# Editing a nanobody against N-(5'-phosphoribosyl)anthranilate isomerase

The target is N-(5'-phosphoribosyl)anthranilate isomerase from *Candidatus* Caldatribacterium.

Target sequence: MPAVKVCGITRMEDALALASLEVWALGFIFVPGSPRFVHPETVREIVEHLQRKVLTVGVFQNSSLQEVRSIRDFCRLDLVQLHGDEDPAFCERLGGGVIKAFGVGERFSLEEVQEYISRVSYVLFDTLKGGKRGGTGEAFQWEVVAPFVSAASCPTIVAGGLTLENIPRLLRVLSPFALDVNSGFEIAPGKKDIQKVRELLLLLQGR

Starting nanobody, numbered sequentially along the chain: QVQLVESGGGLVQPGRSLRLSCAASGYTFSRSLMAWYRQAPGKQRELVASILNAANINYADSVKGRFTISRDNGKNTVYLQMNSLKPEDTAVYYCNVITYNYWGQGTQVTVSS

In silico complex, binder last:
Amino acid sequence: MPAVKVCGITRMEDALALASLEVWALGFIFVPGSPRFVHPETVREIVEHLQRKVLTVGVFQNSSLQEVRSIRDFCRLDLVQLHGDEDPAFCERLGGGVIKAFGVGERFSLEEVQEYISRVSYVLFDTLKGGKRGGTGEAFQWEVVAPFVSAASCPTIVAGGLTLENIPRLLRVLSPFALDVNSGFEIAPGKKDIQKVRELLLLLQGR
Amino acid sequence: QVQLVESGGGLVQPGRSLRLSCAASGYTFSRSLMAWYRQAPGKQRELVASILNAANINYADSVKGRFTISRDNGKNTVYLQMNSLKPEDTAVYYCNVITYNYWGQGTQVTVSS
């Protein structure tokens, strides 16, 4: 049964409700221009109210090492997720608690991932379409990453266009450590559908 | 300050069993992804097993059916039951908190006739 990460948290009430459902992790996006961008001051306040009941993840894309460290420490985040072109050395210099995300598109190769395995805590696969990582709402072809997930070289998180409808199909193809859900579990951008997340958790427990 | 202390390693004959323990202190245990890694001489360190909870456990193919990972959150301890040991299981076994990337000192397991 995969764990559940809910990304794109912008609201205190959503964070608290999801923590009470015992999801594994919550994601906060620090990518300028994202419709789910959230200011570090808001995240710090949310994290304080969560009282460590759920893991907290800061999501970055091509930010400087100094900026990633500064926001992580200020917000007291458990993990950082690197969603850009950050190389293995960048991941290693963070010292631990790193999720490295890879955009799976037409030119993707699992060989890209091999240099990261010993330098990160988790690998994340997300949809890449039109040069854009994440936020597309579309699922990638999961068979592409099945060899890596089945080899279990590193705990793997699968993201990208996940919904209540397609997750059962994903689980017939992959056995990931966790699922990362975002837009498919929202009422509107930045506002989570708590009941839909509850339904996901029940689906994972029952089947 | 996080401390991980492995125990239970040793020298055993092929086909025998060992149970490794990892006692954790200094952080919240119950939400962390815990793992056992191993490193044989001249080889890269590899994941053996990981556990978040009883419903979220993963094993490397080479140990499936022979090794069992478990945890006791009340004792802040992770276990690795290793059955049907083979010479290729010879390695230093490390406890790891994957979530925060904390490592123990390692315990030697040697499987030899």

All structures and binding outcomes here are computed predictions, and none has been measured.

## Trial 1: R31Y/N56F

In the binder, R31 of CDR1 hydrogen-bonds to the backbone of target K53. N56 of CDR2 hydrogen-bonds to the backbones of target M1 and F177 and rests against F177. The predicted effect of R31Y/N56F on binding is strongly unfavorable. The variant cannot be placed reliably on the target. Phenylalanine cannot reproduce the asparagine's hydrogen bonds, though either edit could be responsible.

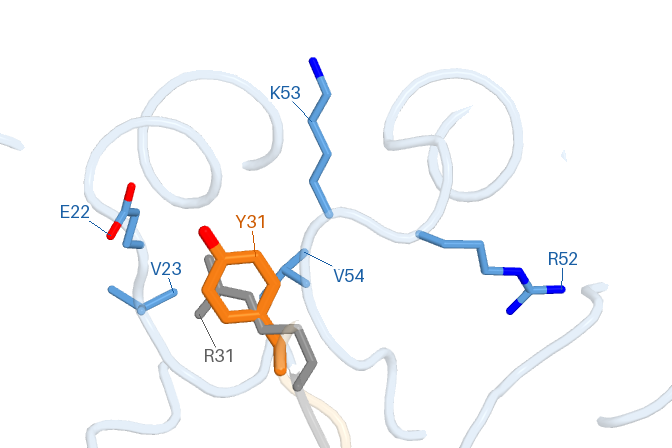
R31Y near target R52, K53 and V54, with the old side chain gray, the new one orange and target residues blue. These views use one predicted model apiece and draw its polar contacts as dashes; the text goes by what most predictions agree on, which may be fewer bonds.

## Trial 2: R31A/A55G

R31A removes the side chain that reaches target K53. A55G trims a CDR2 residue that lies against target M1 and shares a backbone hydrogen bond with it. Given both edits, the model expects improved binding, and this variant becomes the working design. A31 hydrogen-bonds through its backbone to target W24 and contacts target L55, while G55 keeps only the backbone bond. A smaller residue may let CDR1 settle closer, but the two edits are not separated.

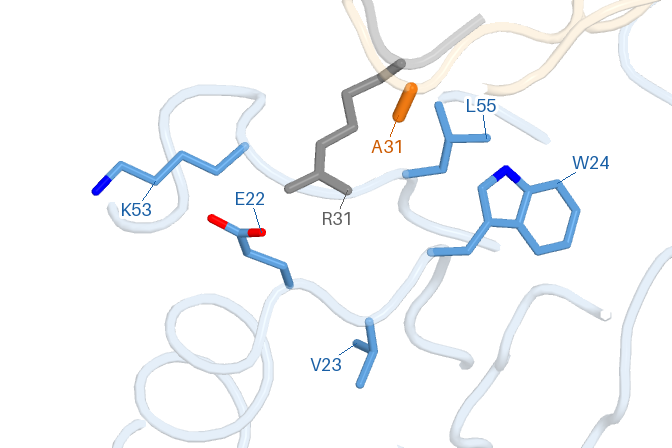
R31A near target W24, K53 and L55.

## Trial 3: G55A/I98R

Binder G55 holds the backbone bond to target M1. In CDR3, I98 bonds through its backbone to target S121 and sits against S121 and P155. For G55A/I98R, we would expect binding on par with the working design, which is retained. A55 regains its nonpolar contact with M1, and R98 keeps the isoleucine's contacts while bonding to the backbones of target V120 and S121. The cost of confining a flexible, charged side chain may offset these additions.

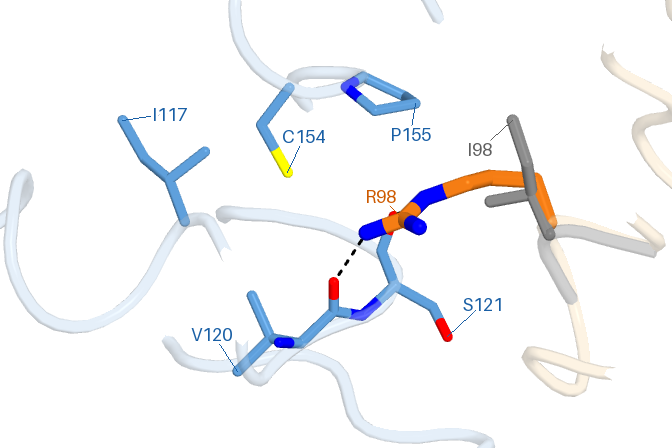
I98R near target V120, S121 and P155.

## Trial 4: N56A/N58S

Consider N56A/N58S in CDR2, where N56 bonds to target M1 and F177 and N58 only grazes target A152. Predicted affinity is sharply lowered, and no dependable complex emerges. Losing the N56 amide is the likelier cause, since N58 makes so little contact.

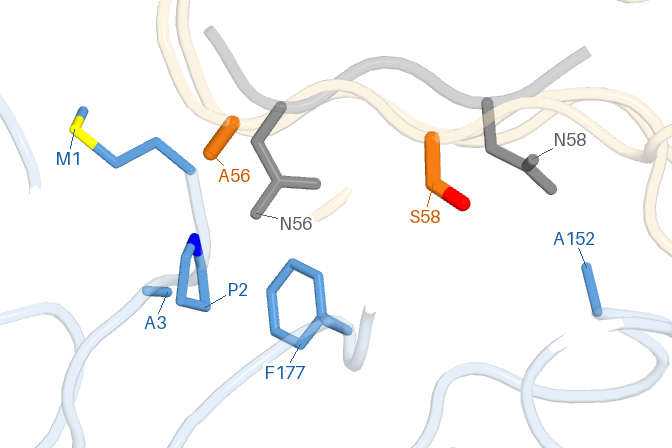
N56A/N58S near target M1, A152 and F177.

## Trial 5: N56D/Y100K

N56D makes the residue bonded to target M1 and F177 acidic. Y100K replaces a CDR3 tyrosine that lies against target D78 and hydrogen-bonds to it. Set against the working design, the variant's modelled binding is far inferior, and its position on the target is unresolved. Charged aspartate cannot donate hydrogen bonds as asparagine does, and lysine, though opposite in charge to D78, lacks the rigid ring. Either loss could matter.

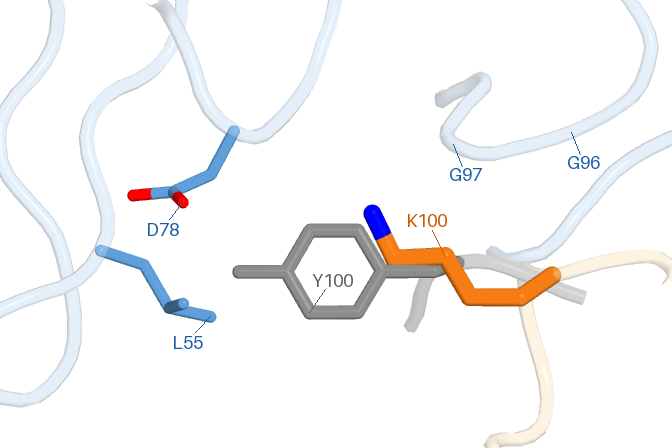
Y100K laid onto the working design's pose, near target L55, D78 and G97.

## Trial 6: I98Q

This edit puts a polar amide in place of the isoleucine contacting target S121 and P155. One would expect I98Q to bind more weakly than the working design. Q98 keeps those contacts and adds a hydrogen bond to the S121 backbone, while binder T99 loses its own backbone bond to S121. The new bond may not repay the cost of stripping water from the amide.

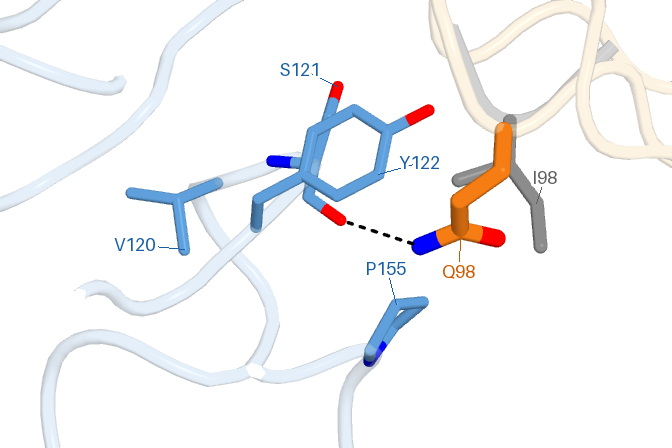
I98Q near target S121, Y122 and P155.

## Trial 7: F29N/I98L

F29 in CDR1 rests against target R52, L55 and D78, and I98 against target S121 and P155. The predicted effect of F29N/I98L is strongly unfavorable. N29 trades the ring's contacts for a hydrogen bond to the R52 backbone. L98 additionally reaches target Y122, and binder L47 meets P155, but binder T99 loses its bonds to S121 and Y122, and Y100 its bond to D78. Either edit may have shifted CDR3 away from these polar partners.

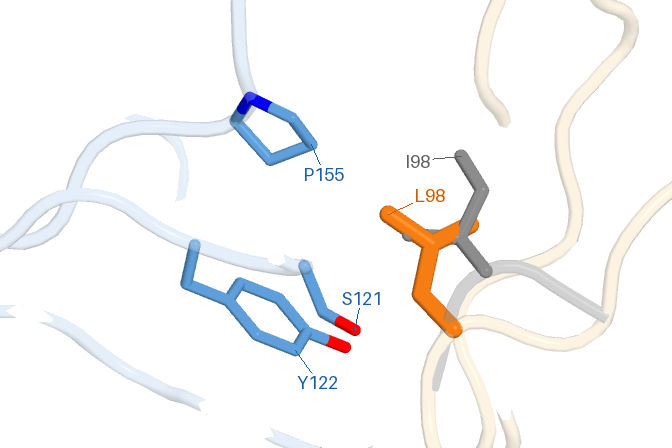
I98L near target S121, Y122 and P155.

## Trial 8: L52I/N58S

In CDR2, L52 lies against target W24 and F177, while N58 brushes target A152. Given L52I/N58S, the model expects greatly diminished binding. It finds no convincing arrangement of the two proteins. Isoleucine branches nearer the backbone and may fit these rings poorly, but N58S also appears in the unfavorable trial 4 and cannot be excluded.

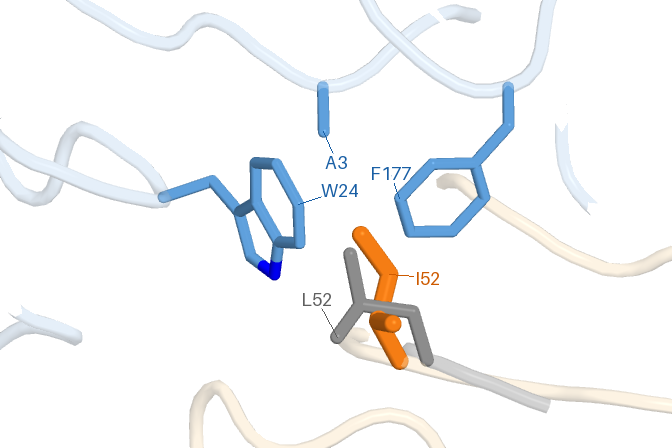
L52I near target A3, W24 and F177.

## Trial 9: F29Y/Y100L

F29Y adds a hydroxyl to the ring beside target R52, L55 and D78. Y100L removes the ring and hydroxyl of the other binder aromatic at D78. We would expect much weaker binding than the working design's, and the predicted placement is unreliable. Leucine's inability to hydrogen-bond to D78 is one plausible cause, and crowding at position 29 is another.

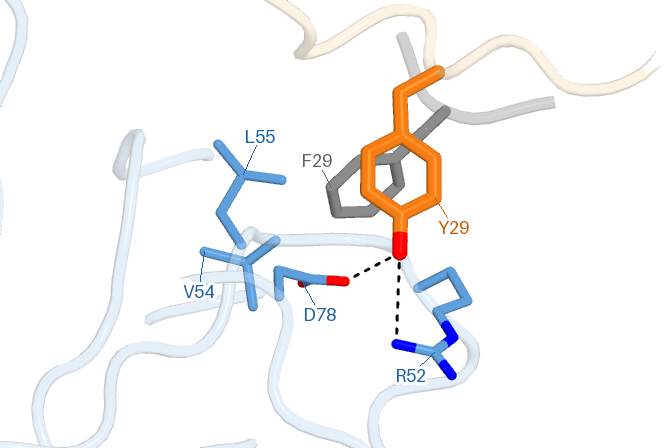
F29Y near target R52, L55 and D78.

## Trial 10: G55A/I98V

Consider G55A/I98V, which restores the methyl beside target M1 and shortens the side chain touching target S121 and P155. Predicted affinity is raised, and both edits enter the working design. A55 again contacts M1, and V98 keeps the backbone bond to S121 while exchanging P155 for target Y122. Binder T99 loses its backbone bond to S121, but framework residue L47 now reaches target C154 and P155. The smaller valine may allow the binder to seat differently, although A55 could also contribute.

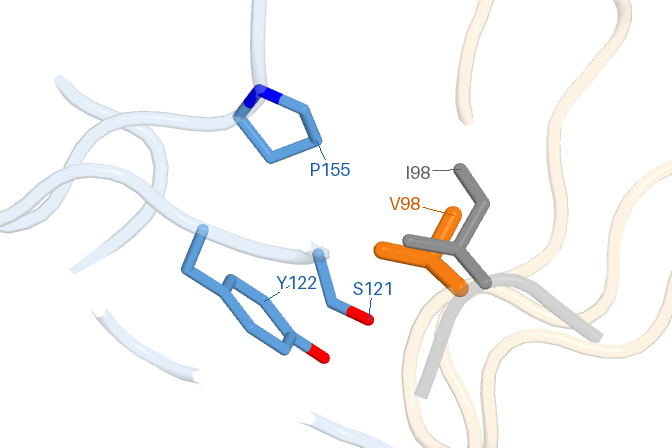
I98V near target S121, Y122 and P155.

## Trial 11: T99V

T99 in CDR3 contacts target strand residues L55 and L79 and hydrogen-bonds to target Y122. T99V exchanges its hydroxyl for a methyl. Against the working design, modelled binding is inferior. V99 keeps both leucine contacts but loses the bond to Y122. Because the side chains are so similar in shape, the hydroxyl probably accounts for the difference.

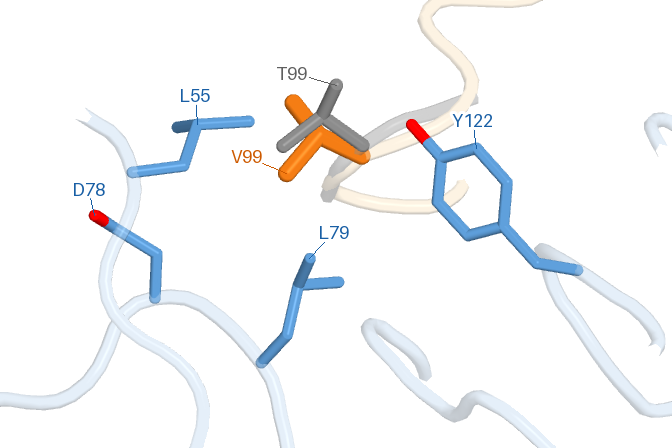
T99V near target L55, L79 and Y122.

## Trial 12: S32I

S32 in CDR1 has no consistent contact with the target. One would expect S32I to bind more tightly than the working design, and the edit is carried forward. I32 only skims target L55, which hardly explains the gain. It may extend the nonpolar surface there or steady the loop.

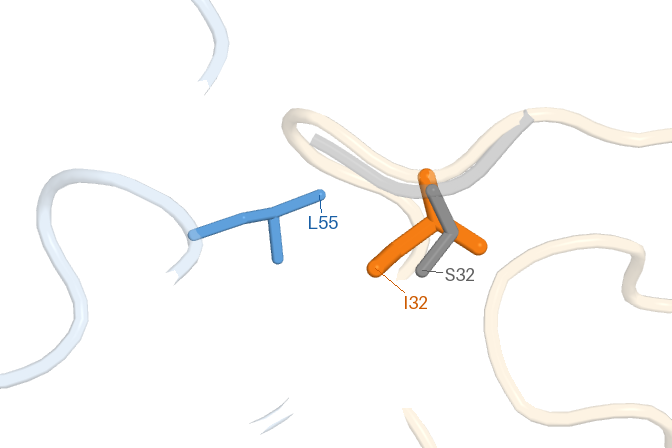
S32I near target L55.

## Trial 13: N101H

N101 in CDR3 sits against G96 in a target loop. The predicted effect of N101H is unfavorable. H101 keeps that contact and also reaches target V120, so the contacts do not explain the decline. The bulkier ring may suit this spot less well.

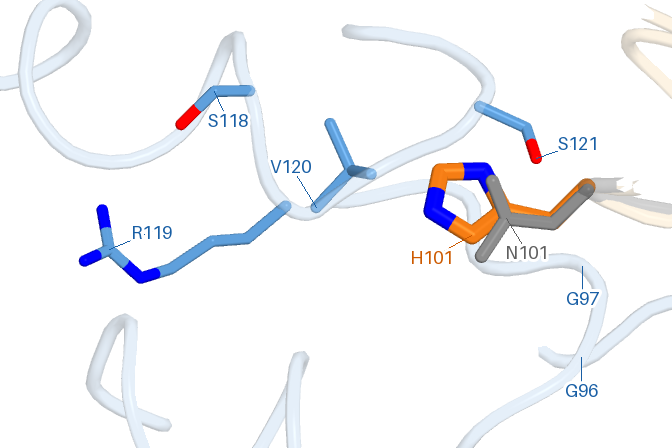
N101H near target G96, G97 and V120.

## Trial 14: V98R/Y100G

Binder V98 bonds to target S121 and contacts S121 and Y122, while Y100 engages target D78. Given V98R/Y100G, the model expects severely diminished binding and yields no trustworthy complex. Arginine is tolerated in trial 3, so suspicion falls mainly on the glycine, which removes the side chain at D78 and may loosen CDR3.

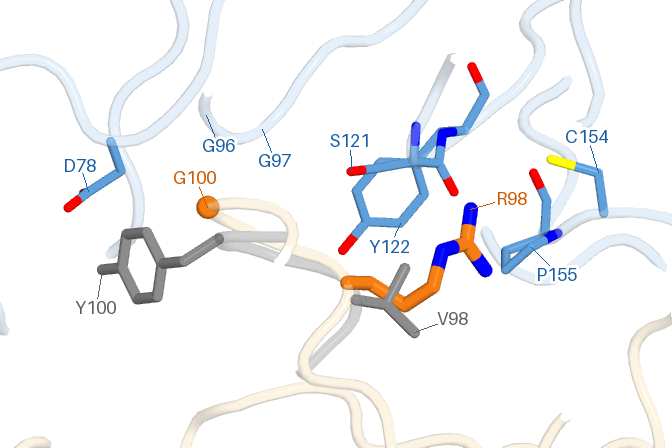
V98R/Y100G laid onto the working design's pose, near target D78, S121 and Y122.

## Trial 15: A55P/Y100I

Binder A55 touches target M1 and shares a backbone bond with it, and Y100 bonds to target D78. For A55P/Y100I, we would expect binding far weaker than the working design's. P55 preserves both interactions with M1, whereas I100 loses D78 and merely brushes target G96 and G97. This points to the missing tyrosine, though strain from proline remains possible.

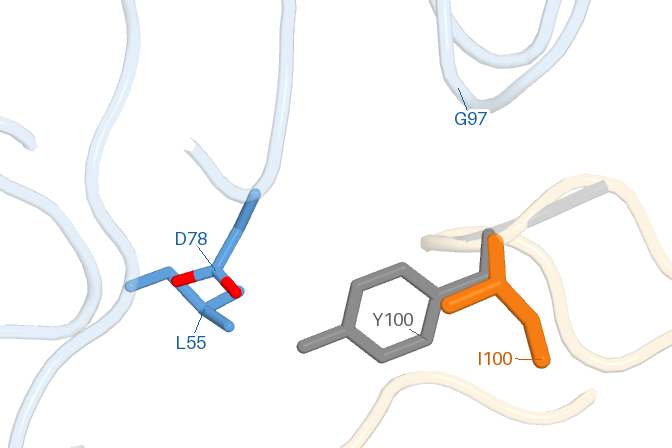
Y100I near target L55, D78 and G97.

## Trial 16: V98I

Consider V98I, which returns the starting residue to the position now contacting target S121 and Y122. Relative to the working design, predicted affinity is lowered. I98 swaps Y122 for target P155, and binder L47 loses target S153, C154 and P155. Binder A31 regains target L55 and T99 its backbone bond to S121, evidently without compensating. This single edit supports a benefit from valine in trial 10, perhaps because it leaves room for L47 to approach.

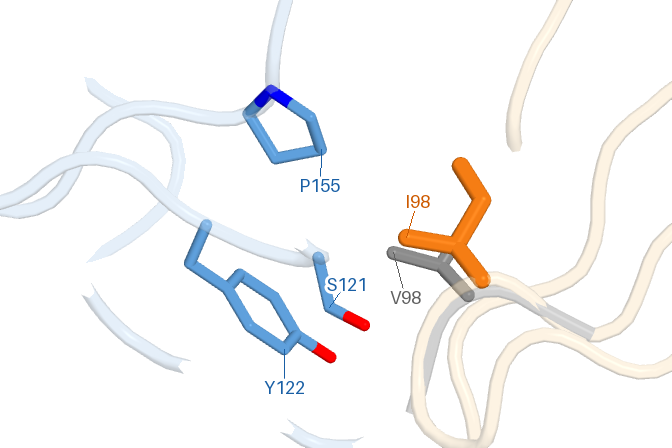
V98I near target S121, Y122 and P155.

## Trial 17: L52Q/N58F

Binder L52 lies against target W24 and F177, and N58 now lightly touches target S175 and F177. Set against the working design, L52Q/N58F has far inferior modelled binding. No credible binding mode is found. A polar amide probably suits the two aromatic rings poorly, and the larger residue at 58 may also crowd the interface.

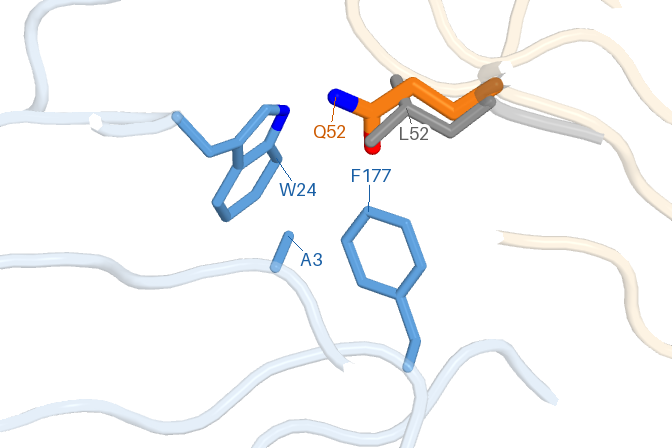
L52Q laid onto the working design's pose, near target A3, W24 and F177.

## Trial 18: N58T/Y100F

N58T alters the marginal contact with target S175 and F177, and Y100F removes the hydroxyl from the ring at target D78. One would expect this variant to bind more weakly than the working design. T58 just reaches target A152, and F100 stays against D78 without hydrogen-bonding to it. The decline is milder than in the other variants lacking Y100, suggesting that ring and hydroxyl both contribute, though each variant carries a second edit.

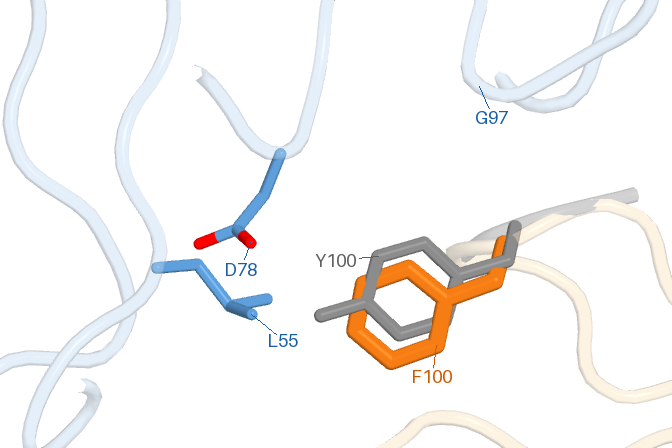
Y100F near target L55, D78 and G97.

## What the predictions favor

The best design overall is R31A/S32I/I98V, from trial 12. Its interface is confidently modelled, and it is predicted to bind far better than the starting nanobody.

Final sequence: QVQLVESGGGLVQPGRSLRLSCAASGYTFSAILMAWYRQAPGKQRELVASILNAANINYADSVKGRFTISRDNGKNTVYLQMNSLKPEDTAVYYCNVVTYNYWGQGTQVTVSS

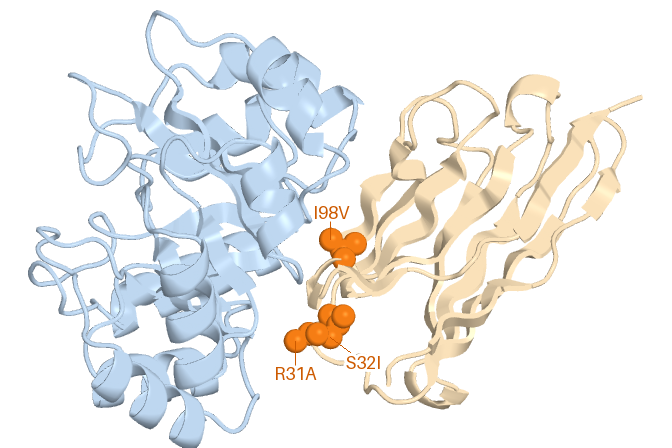
The final complex, with the target pale blue, the binder pale orange and side chains that differ from the start as orange spheres.

The predictions favor nonpolar side chains against the target's rings: binder L33 at Y122, P155 and F177, L52 at W24 and F177, and framework L47 along the S153–P155 loop. Binder position 98 does best with a compact valine that keeps the backbone bond to target S121. In CDR1, they favor isoleucine at 32 and are compatible with a small residue at 31. Alanine at binder 55 contacts target M1 while keeping the backbone bond.

The polar positions appear to need specific groups: the binder's N56 amide for the backbones of target M1 and F177, its T99 hydroxyl for target Y122, and its Y100 ring and hydroxyl for target D78. Binder N101 fares better than histidine beside target G96.

Single edits argue against glutamine or isoleucine at binder position 98 and against removing the hydroxyl at 99. Replacing binder F29, L52, N56, N58 or Y100 is also disfavored, though that evidence comes only from paired edits. Added contacts alone do not ensure better predicted binding, and the favored design fits nonpolar surfaces closely while preserving the hydrogen bonds of N56, Y100 and the T99 side chain.